The target is an SCP2 domain-containing protein from Actinomycetota.

Target sequence: MTDARVAYVDAEPNGLAAMVGGLIEANLLRHPRRLQLLRPAVIDLVALDADVAVSLSFDRQQVRVANGIANGRADVRVTTDSLSLVELAGAPLRLGLPDVLHPEGRLVARKVLAREIRIEGLLRHPLKLSRVTRLLSVV

Starting binder sequence: DDRGAQILFNFIYSLAQRALRREGTPAAREFYARARRLKQASELSPAEKFRRGVRALKDFMRAEKERRRRQ

This is the structural model for those sequences.
């Protein structure tokens, strides 16, 4: 139906790559207007407890999902544990931020404030983070 | 949303596989066993598999934290 908007760099994407690529692809099919969120950015996601990481390289047409962190400096790097990544993907959002009107959103917001979810580049690139969060949100 | 829930459950299953490969502790083996049973439970919806998978992940992380503290 639509052109493929997620490209995997590696022949065998790791579990995190498969998750984030799958969520973005599914969300773009369900919400075609989210195609407007595809803007240049490099985002790293790191699950320290599982020793797994991915890099998302966005342009206006697609996202490339690579195993491991970016070779250069990413615009935003989210470092946390595997449970927190799952909780973030399932948390309801409001304007690309965790929705504190729901328990799941309050949990994620609390973890960010407590540095349990560490976000490097948050202040420098809040819009890039917001767009990626909305692309990954299942809500 | 069954598709999103399935994707999230698949990630949890990959975490269980990874936990077993990295360090085959008793907690990692239990996590994998629970995740494998959920994968094979065709009667459960993807949302139910995901919810129970999250519980299994939480239990694993707590058990591993307790084990490391005792060492």

All structures and effects on binding described here are computational predictions, not experimental measurements.

## Design 1: R18M

The starting binder is the initial reference, meaning the best design so far, against which a new one is compared. Its R18, in helix 1, hydrogen-bonds to the backbone of target A50 and D51 and lies against A50 and V52. With R18M the modelled interaction gets weaker, and the replacement is dropped. Methionine only grazes A50. It probably falls short because it gives up the hydrogen bonds without supplying packing in their place.

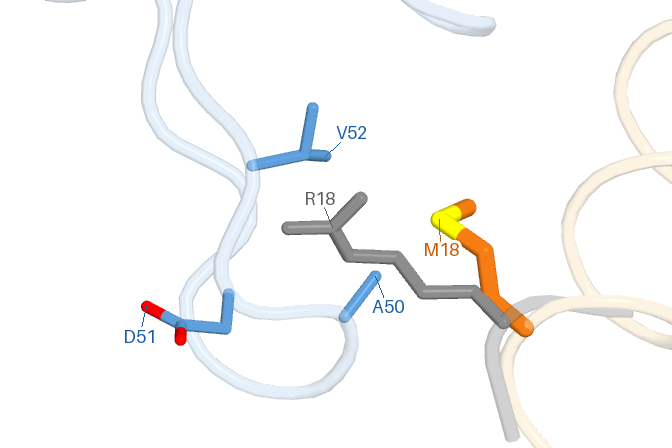
R18M beside target A50, D51 and V52, with the old side chain in gray, the new one in orange and target residues in blue. Each close-up shows one of several predicted models, with close polar atoms joined by dashes; some don't hold up in repeat predictions, and the text doesn't count them.

## Design 2: G4T

G4T adds a side chain early in binder helix 1, where glycine makes only marginal contact with target L23 and V138. The design ranks better and becomes the reference. Threonine settles against both hydrophobic residues, so the likely gain is from filling space that glycine leaves empty. Removing a flexible glycine may also steady the helix.

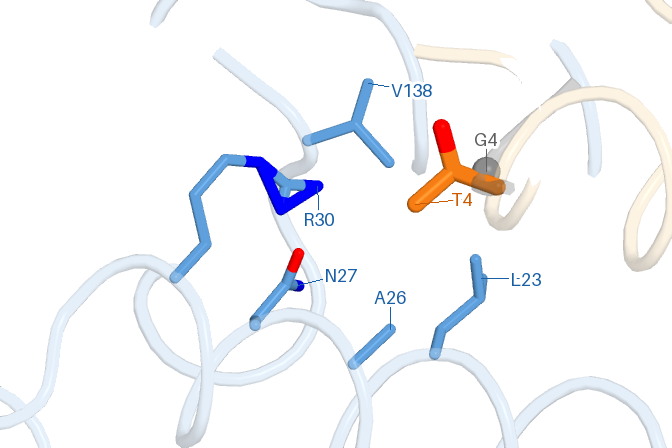
G4T near target L23, A26, N27 and V138.

## Design 3: L15V

Binder L15, in helix 1, rests on target S82 and is shortened by L15V. The replacement is predicted to strengthen binding and is carried forward. Valine touches target A50 as well as S82. Binder F11 also gains contact with S82, while binder R18 loses target V52. A more compact side chain may let the helix sit more snugly against these small target residues.

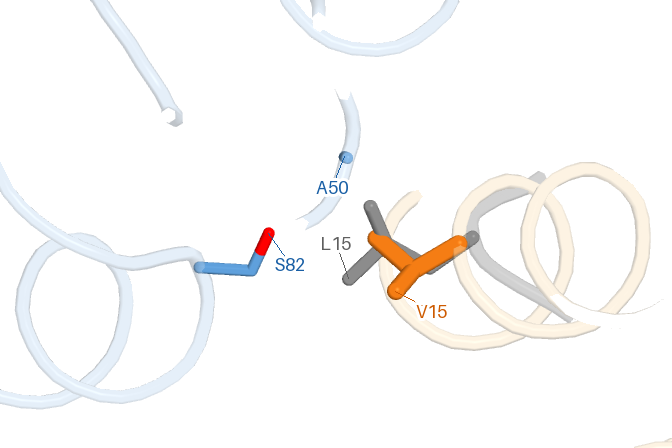
L15V with target A50 and S82.

## Design 4: R22F

R22F places an aromatic ring further along binder helix 1, where arginine donates a hydrogen bond to the backbone of target D49. The calculation disfavors it, and R22 stays. Phenylalanine cannot make that bond and merely brushes target D51. The ring seems to find too little surface on this acidic patch to repay the lost polar contact.

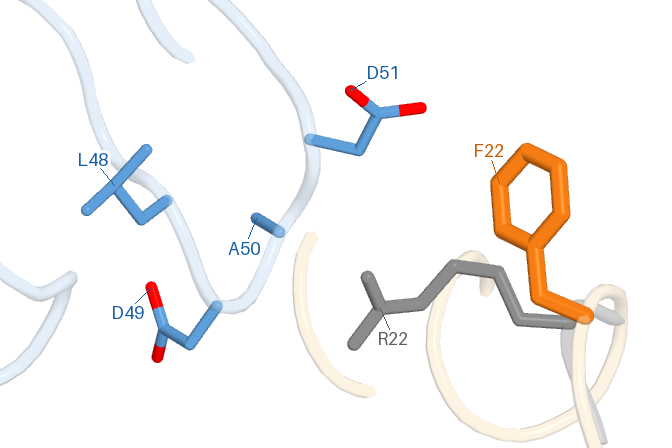
R22F next to target D49, A50 and D51.

## Design 5: R18Y

In the reference, binder R18 still hydrogen-bonds to the backbone of target A50 and D51 and packs against A50. R18Y leaves the ranking about where it was and is not adopted. Tyrosine lies across target D49, A50 and D51, but the arginine's hydrogen bonds are gone, as is the one from binder R22 to target D49. Broad ring packing apparently offsets these losses, providing a compensation that methionine lacks.

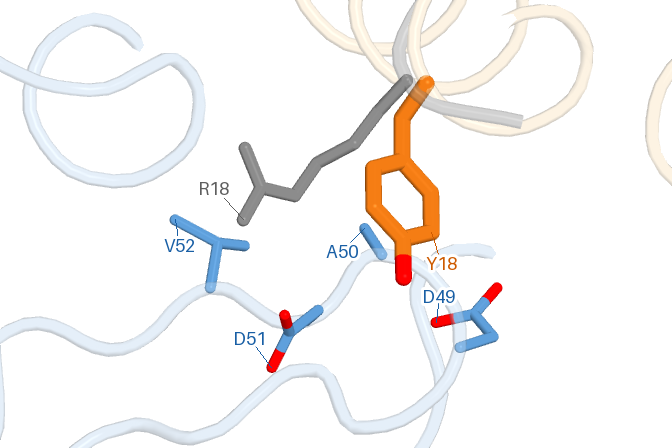
R18Y alongside target D49, A50, D51 and V52.

## Design 6: L8M and R18Y

Two replacements in binder helix 1 are combined. L8M alters a leucine that here touches target M19 and L23, and R18Y again removes the arginine bonded to the backbone of target A50 and D51. This design is expected to be a stronger binder, and both replacements enter the reference.

Y18 covers target D49, A50 and D51 as before. M8 keeps target L23 and exchanges M19 for V138. Since R18Y alone makes little difference on the same reference, the gain most plausibly comes from L8M, at least in the presence of Y18. The long, unbranched methionine may be better able to reach V138.

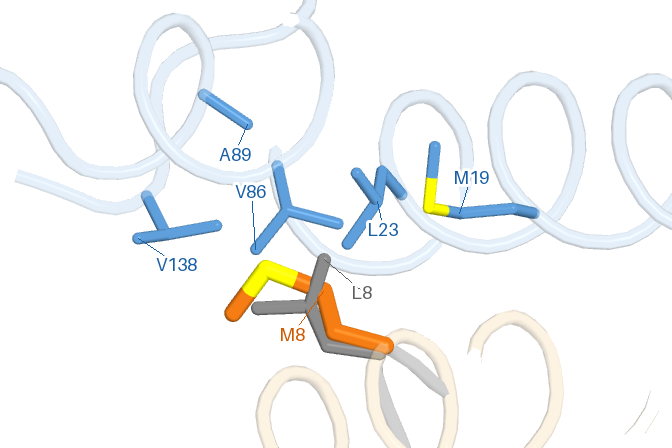
L8M among target M19, L23, V86 and V138.

## Design 7: M61R

M61R introduces a positive charge in binder helix 3, where methionine lies against target D81 and L83. The modelled interaction is essentially unchanged, so M61 is retained. Arginine preserves that packing and adds salt bridges to target D49 and D81. These bring no net benefit, perhaps because pairing charges near the surface only just repays the cost of displacing their water and ordering a long side chain.

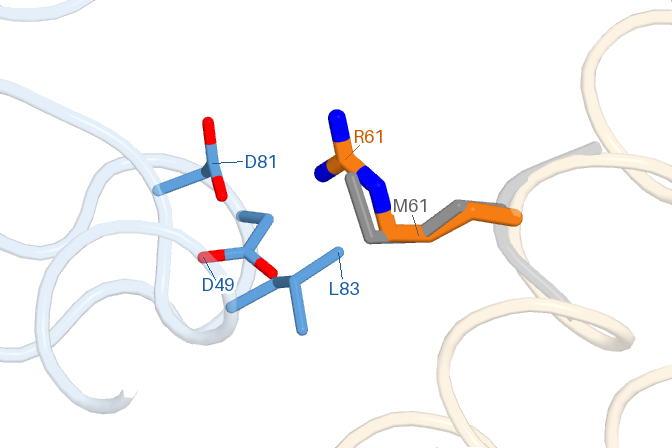
M61R with target D49, D81 and L83.

## Design 8: L20A

Binder L20 belongs to helix 1 and has no persistent contact with the target. Trimming it by L20A yields a design that ranks about level with the reference, which is kept. Alanine likewise makes no lasting contact, although binder M61 loses its packing against target D81. The indifference is consistent with a position outside the interface.

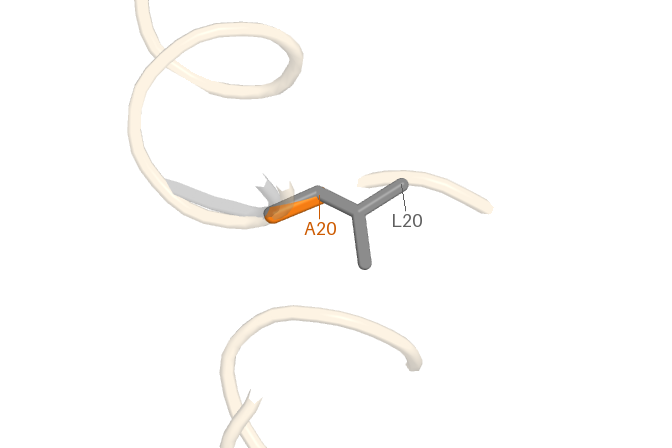
L20A, with no target residue close enough to be drawn.

## Design 9: L57F

L57F enlarges a residue of binder helix 3 that packs against target L83. Binding is predicted to weaken, and the leucine remains. Phenylalanine reaches target S82 in addition to L83, but binder M61 no longer packs against target D81. That loss alone is an unlikely explanation, since it also occurs with L20A at no evident cost. The rigid ring may fit less comfortably here, though the contacts do not establish the cause.

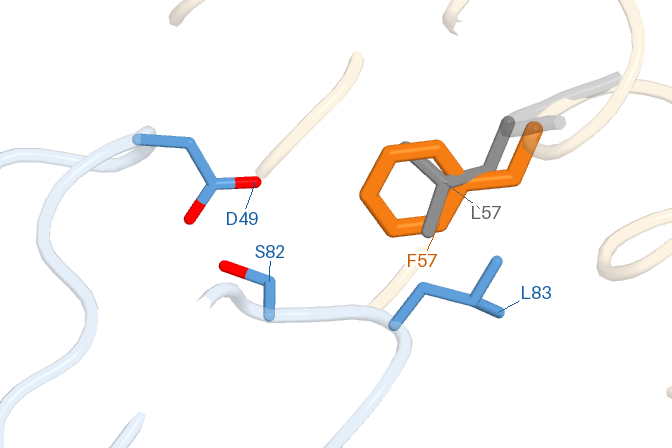
L57F near target D49, S82 and L83.

## Design 10: M8I

Binder M8 spans target L23 and V138, and M8I substitutes a shorter side chain that branches near the backbone. The design ranks worse and is set aside. Isoleucine keeps L23 but meets target V86 instead of V138. Both leucine and isoleucine thus miss V138, which suggests that this position rewards the reach of methionine beyond simple hydrophobicity.

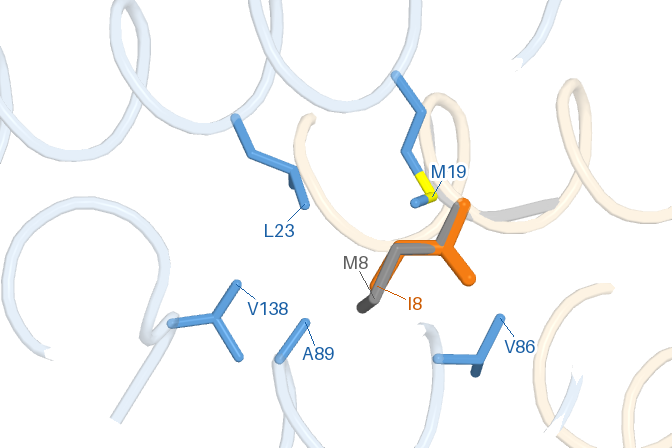
M8I surrounded by target L23, V86 and V138.

## Design 11: F11K

The ring of binder F11, in helix 1, contacts target G15, L16, M19, S82 and V86, linking separate target helices. F11K is strongly disfavored by the calculation and is discarded. The variant has no reliably predicted binding arrangement, so the lysine's contacts cannot be assigned. Losing the ring and bringing a charge to a largely nonpolar site could both contribute.

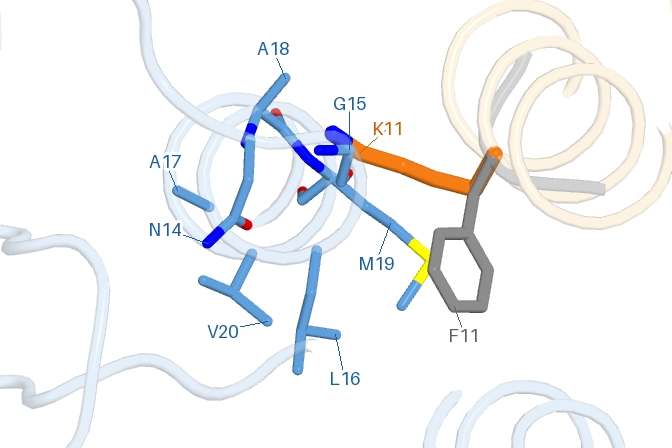
F11K laid onto the earlier design's pose, near target G15, L16, A18 and M19.

## Design 12: T4Q

T4Q lengthens the binder side chain that sits against target L23 and V138. No appreciable change in binding is predicted, and T4 stays in the reference. Glutamine holds both contacts, adds packing against target A26 and forms a hydrogen bond to target N27. Covering L23 and V138 may be what counts here, with the extra contacts offset by glutamine's flexibility and desolvation.

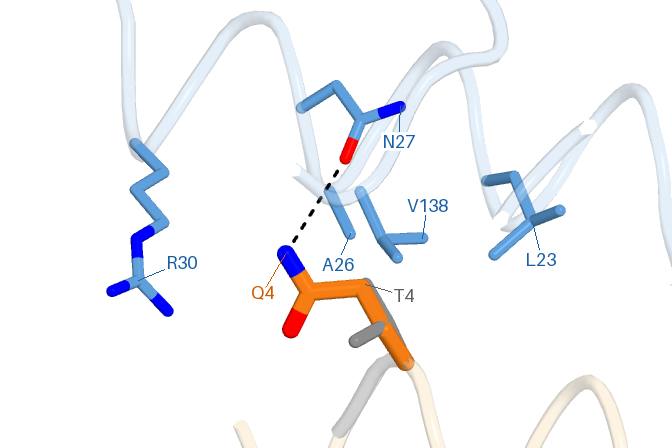
T4Q with target L23, A26, N27 and V138.

## Design 13: F11L

F11L puts an aliphatic side chain in place of the binder ring that contacts target G15, L16, M19, S82 and V86. The result is expected to be a much weaker binder, so F11 is kept. Again the calculation cannot place the binder with confidence. Because leucine is uncharged, charge alone cannot explain the sensitivity of this position. The size and flat shape of phenylalanine probably matter, especially against target G15, whose lack of a side chain lets a ring approach closely.

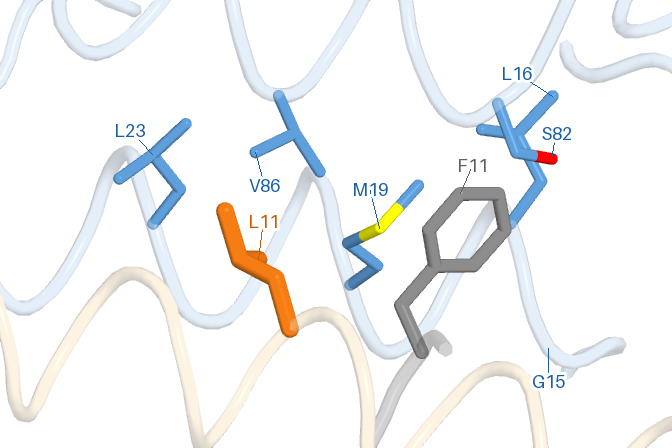
F11L near target G15, L16, M19, S82 and V86.

## Design 14: Y18F

Y18F removes the hydroxyl from the binder tyrosine lying over target D49, A50 and D51. The calculation has no clear preference between the two, and Y18 is retained. Phenylalanine contacts the same target residues, implying that the ring does the work and the hydroxyl adds little.

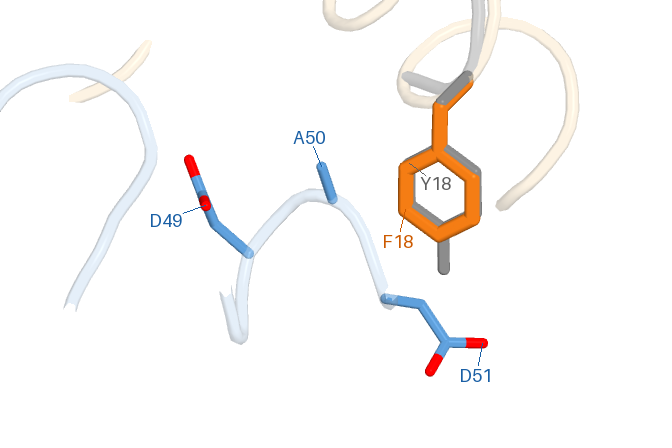
Y18F over target D49, A50 and D51.

## Design 15: M8T and F11I

M8T shortens the binder residue that touches target L23 and V138, while F11I replaces the ring that meets target G15, L16, M19, S82 and V86. Together they rank far worse, and neither is carried forward. No dependable model of the complex emerges. The other replacements of F11 suggest that losing the ring could be enough, but threonine also gives up methionine's reach, and the two effects cannot be separated.

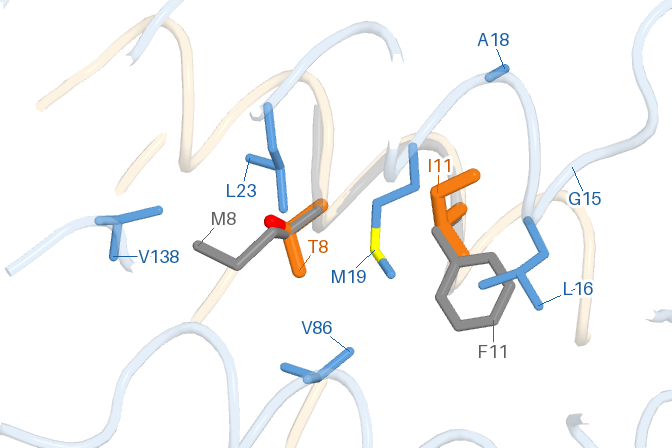
F11I and M8T laid onto the earlier design's pose, near target G15, L16, M19, L23, V86 and V138.

## Design 16: F50L and M61K

Both replacements fall in binder helix 3. F50L changes a ring packed against target V86, and M61K changes the methionine against target D81 and L83. The modelled interaction stays much the same, as does the reference.

Leucine has only a glancing contact with V86. Lysine keeps the packing of methionine and forms salt bridges to target D49 and D81. Each replacement may be nearly neutral, as M61R is, or a loss at one position may cancel a gain at the other.

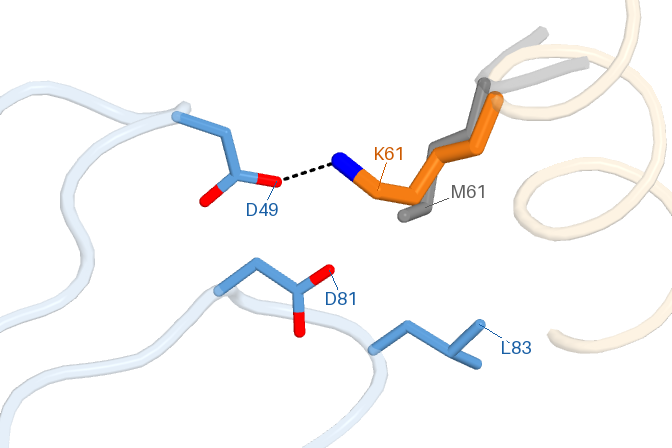
M61K with target D49, D81 and L83.

## Design 17: I7D

Binder I7, in helix 1, nestles against target M19, G22 and L23. With I7D the modelled interaction gets much weaker, and the replacement is rejected. Aspartate only skims target A18, M19 and G22. Binder R3 loses target A26, and binder T4 and M8 both lose target V138. New contacts from binder M8 to target M19 and from binder L57 to target S82 evidently do not compensate. A short, charged side chain probably suits this nonpolar surface poorly and unseats the start of the helix.

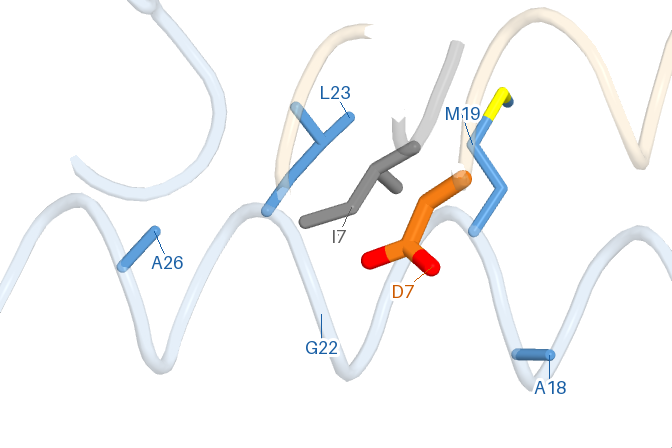
I7D beside target A18, M19, G22 and L23.

## Final design and interface preferences

The best design overall is design 6, which carries G4T, L8M, L15V and R18Y. It ranks far better than the starting binder, and its interface is predicted with confidence.

Final binder sequence: DDRTAQIMFNFIYSVAQYALRREGTPAAREFYARARRLKQASELSPAEKFRRGVRALKDFMRAEKERRRRQ

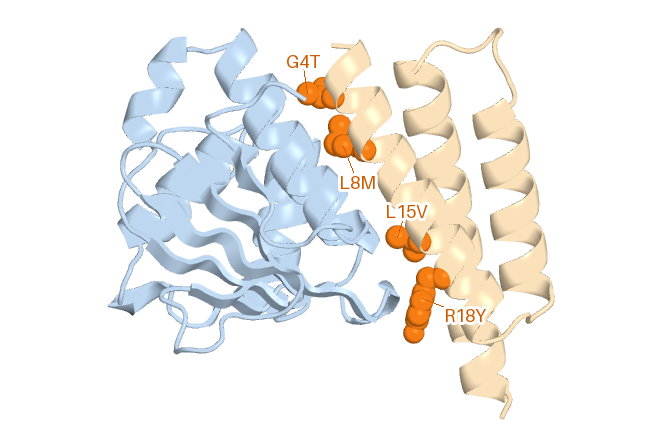
The whole final complex, with the target in pale blue, the binder in pale orange and the side chains that differ from the start as orange spheres.

The predictions favor a binder whose helix 1 presents a well-fitted, mostly hydrophobic face to the target. Its most sensitive positions are F11, with a ring against target G15, L16, M19, S82 and V86, and I7, against target M19, G22 and L23. The calculation strongly disfavors lysine or leucine at binder position 11 and aspartate at position 7.

Around this core, it favors methionine at binder position 8 and threonine or glutamine at position 4, all of which reach target L23 and V138. Compact valine is preferred to leucine at position 15, facing target A50 and S82. At position 18, near target D49 to D51, either a hydrogen-bonding arginine or an aromatic ring serves, whereas methionine is disfavored. Arginine ranks above phenylalanine at position 22.

Binder helix 3 completes the modelled interface, with F50 on target V86 and with L57, K58 and M61 around target L83. Here the predictions favor leucine over the bulkier phenylalanine at position 57, and they show no net reward for salt bridges from position 61. Overall, they favor keeping the nonpolar core uncharged and matching side-chain shape to the target surface over simply adding contacts.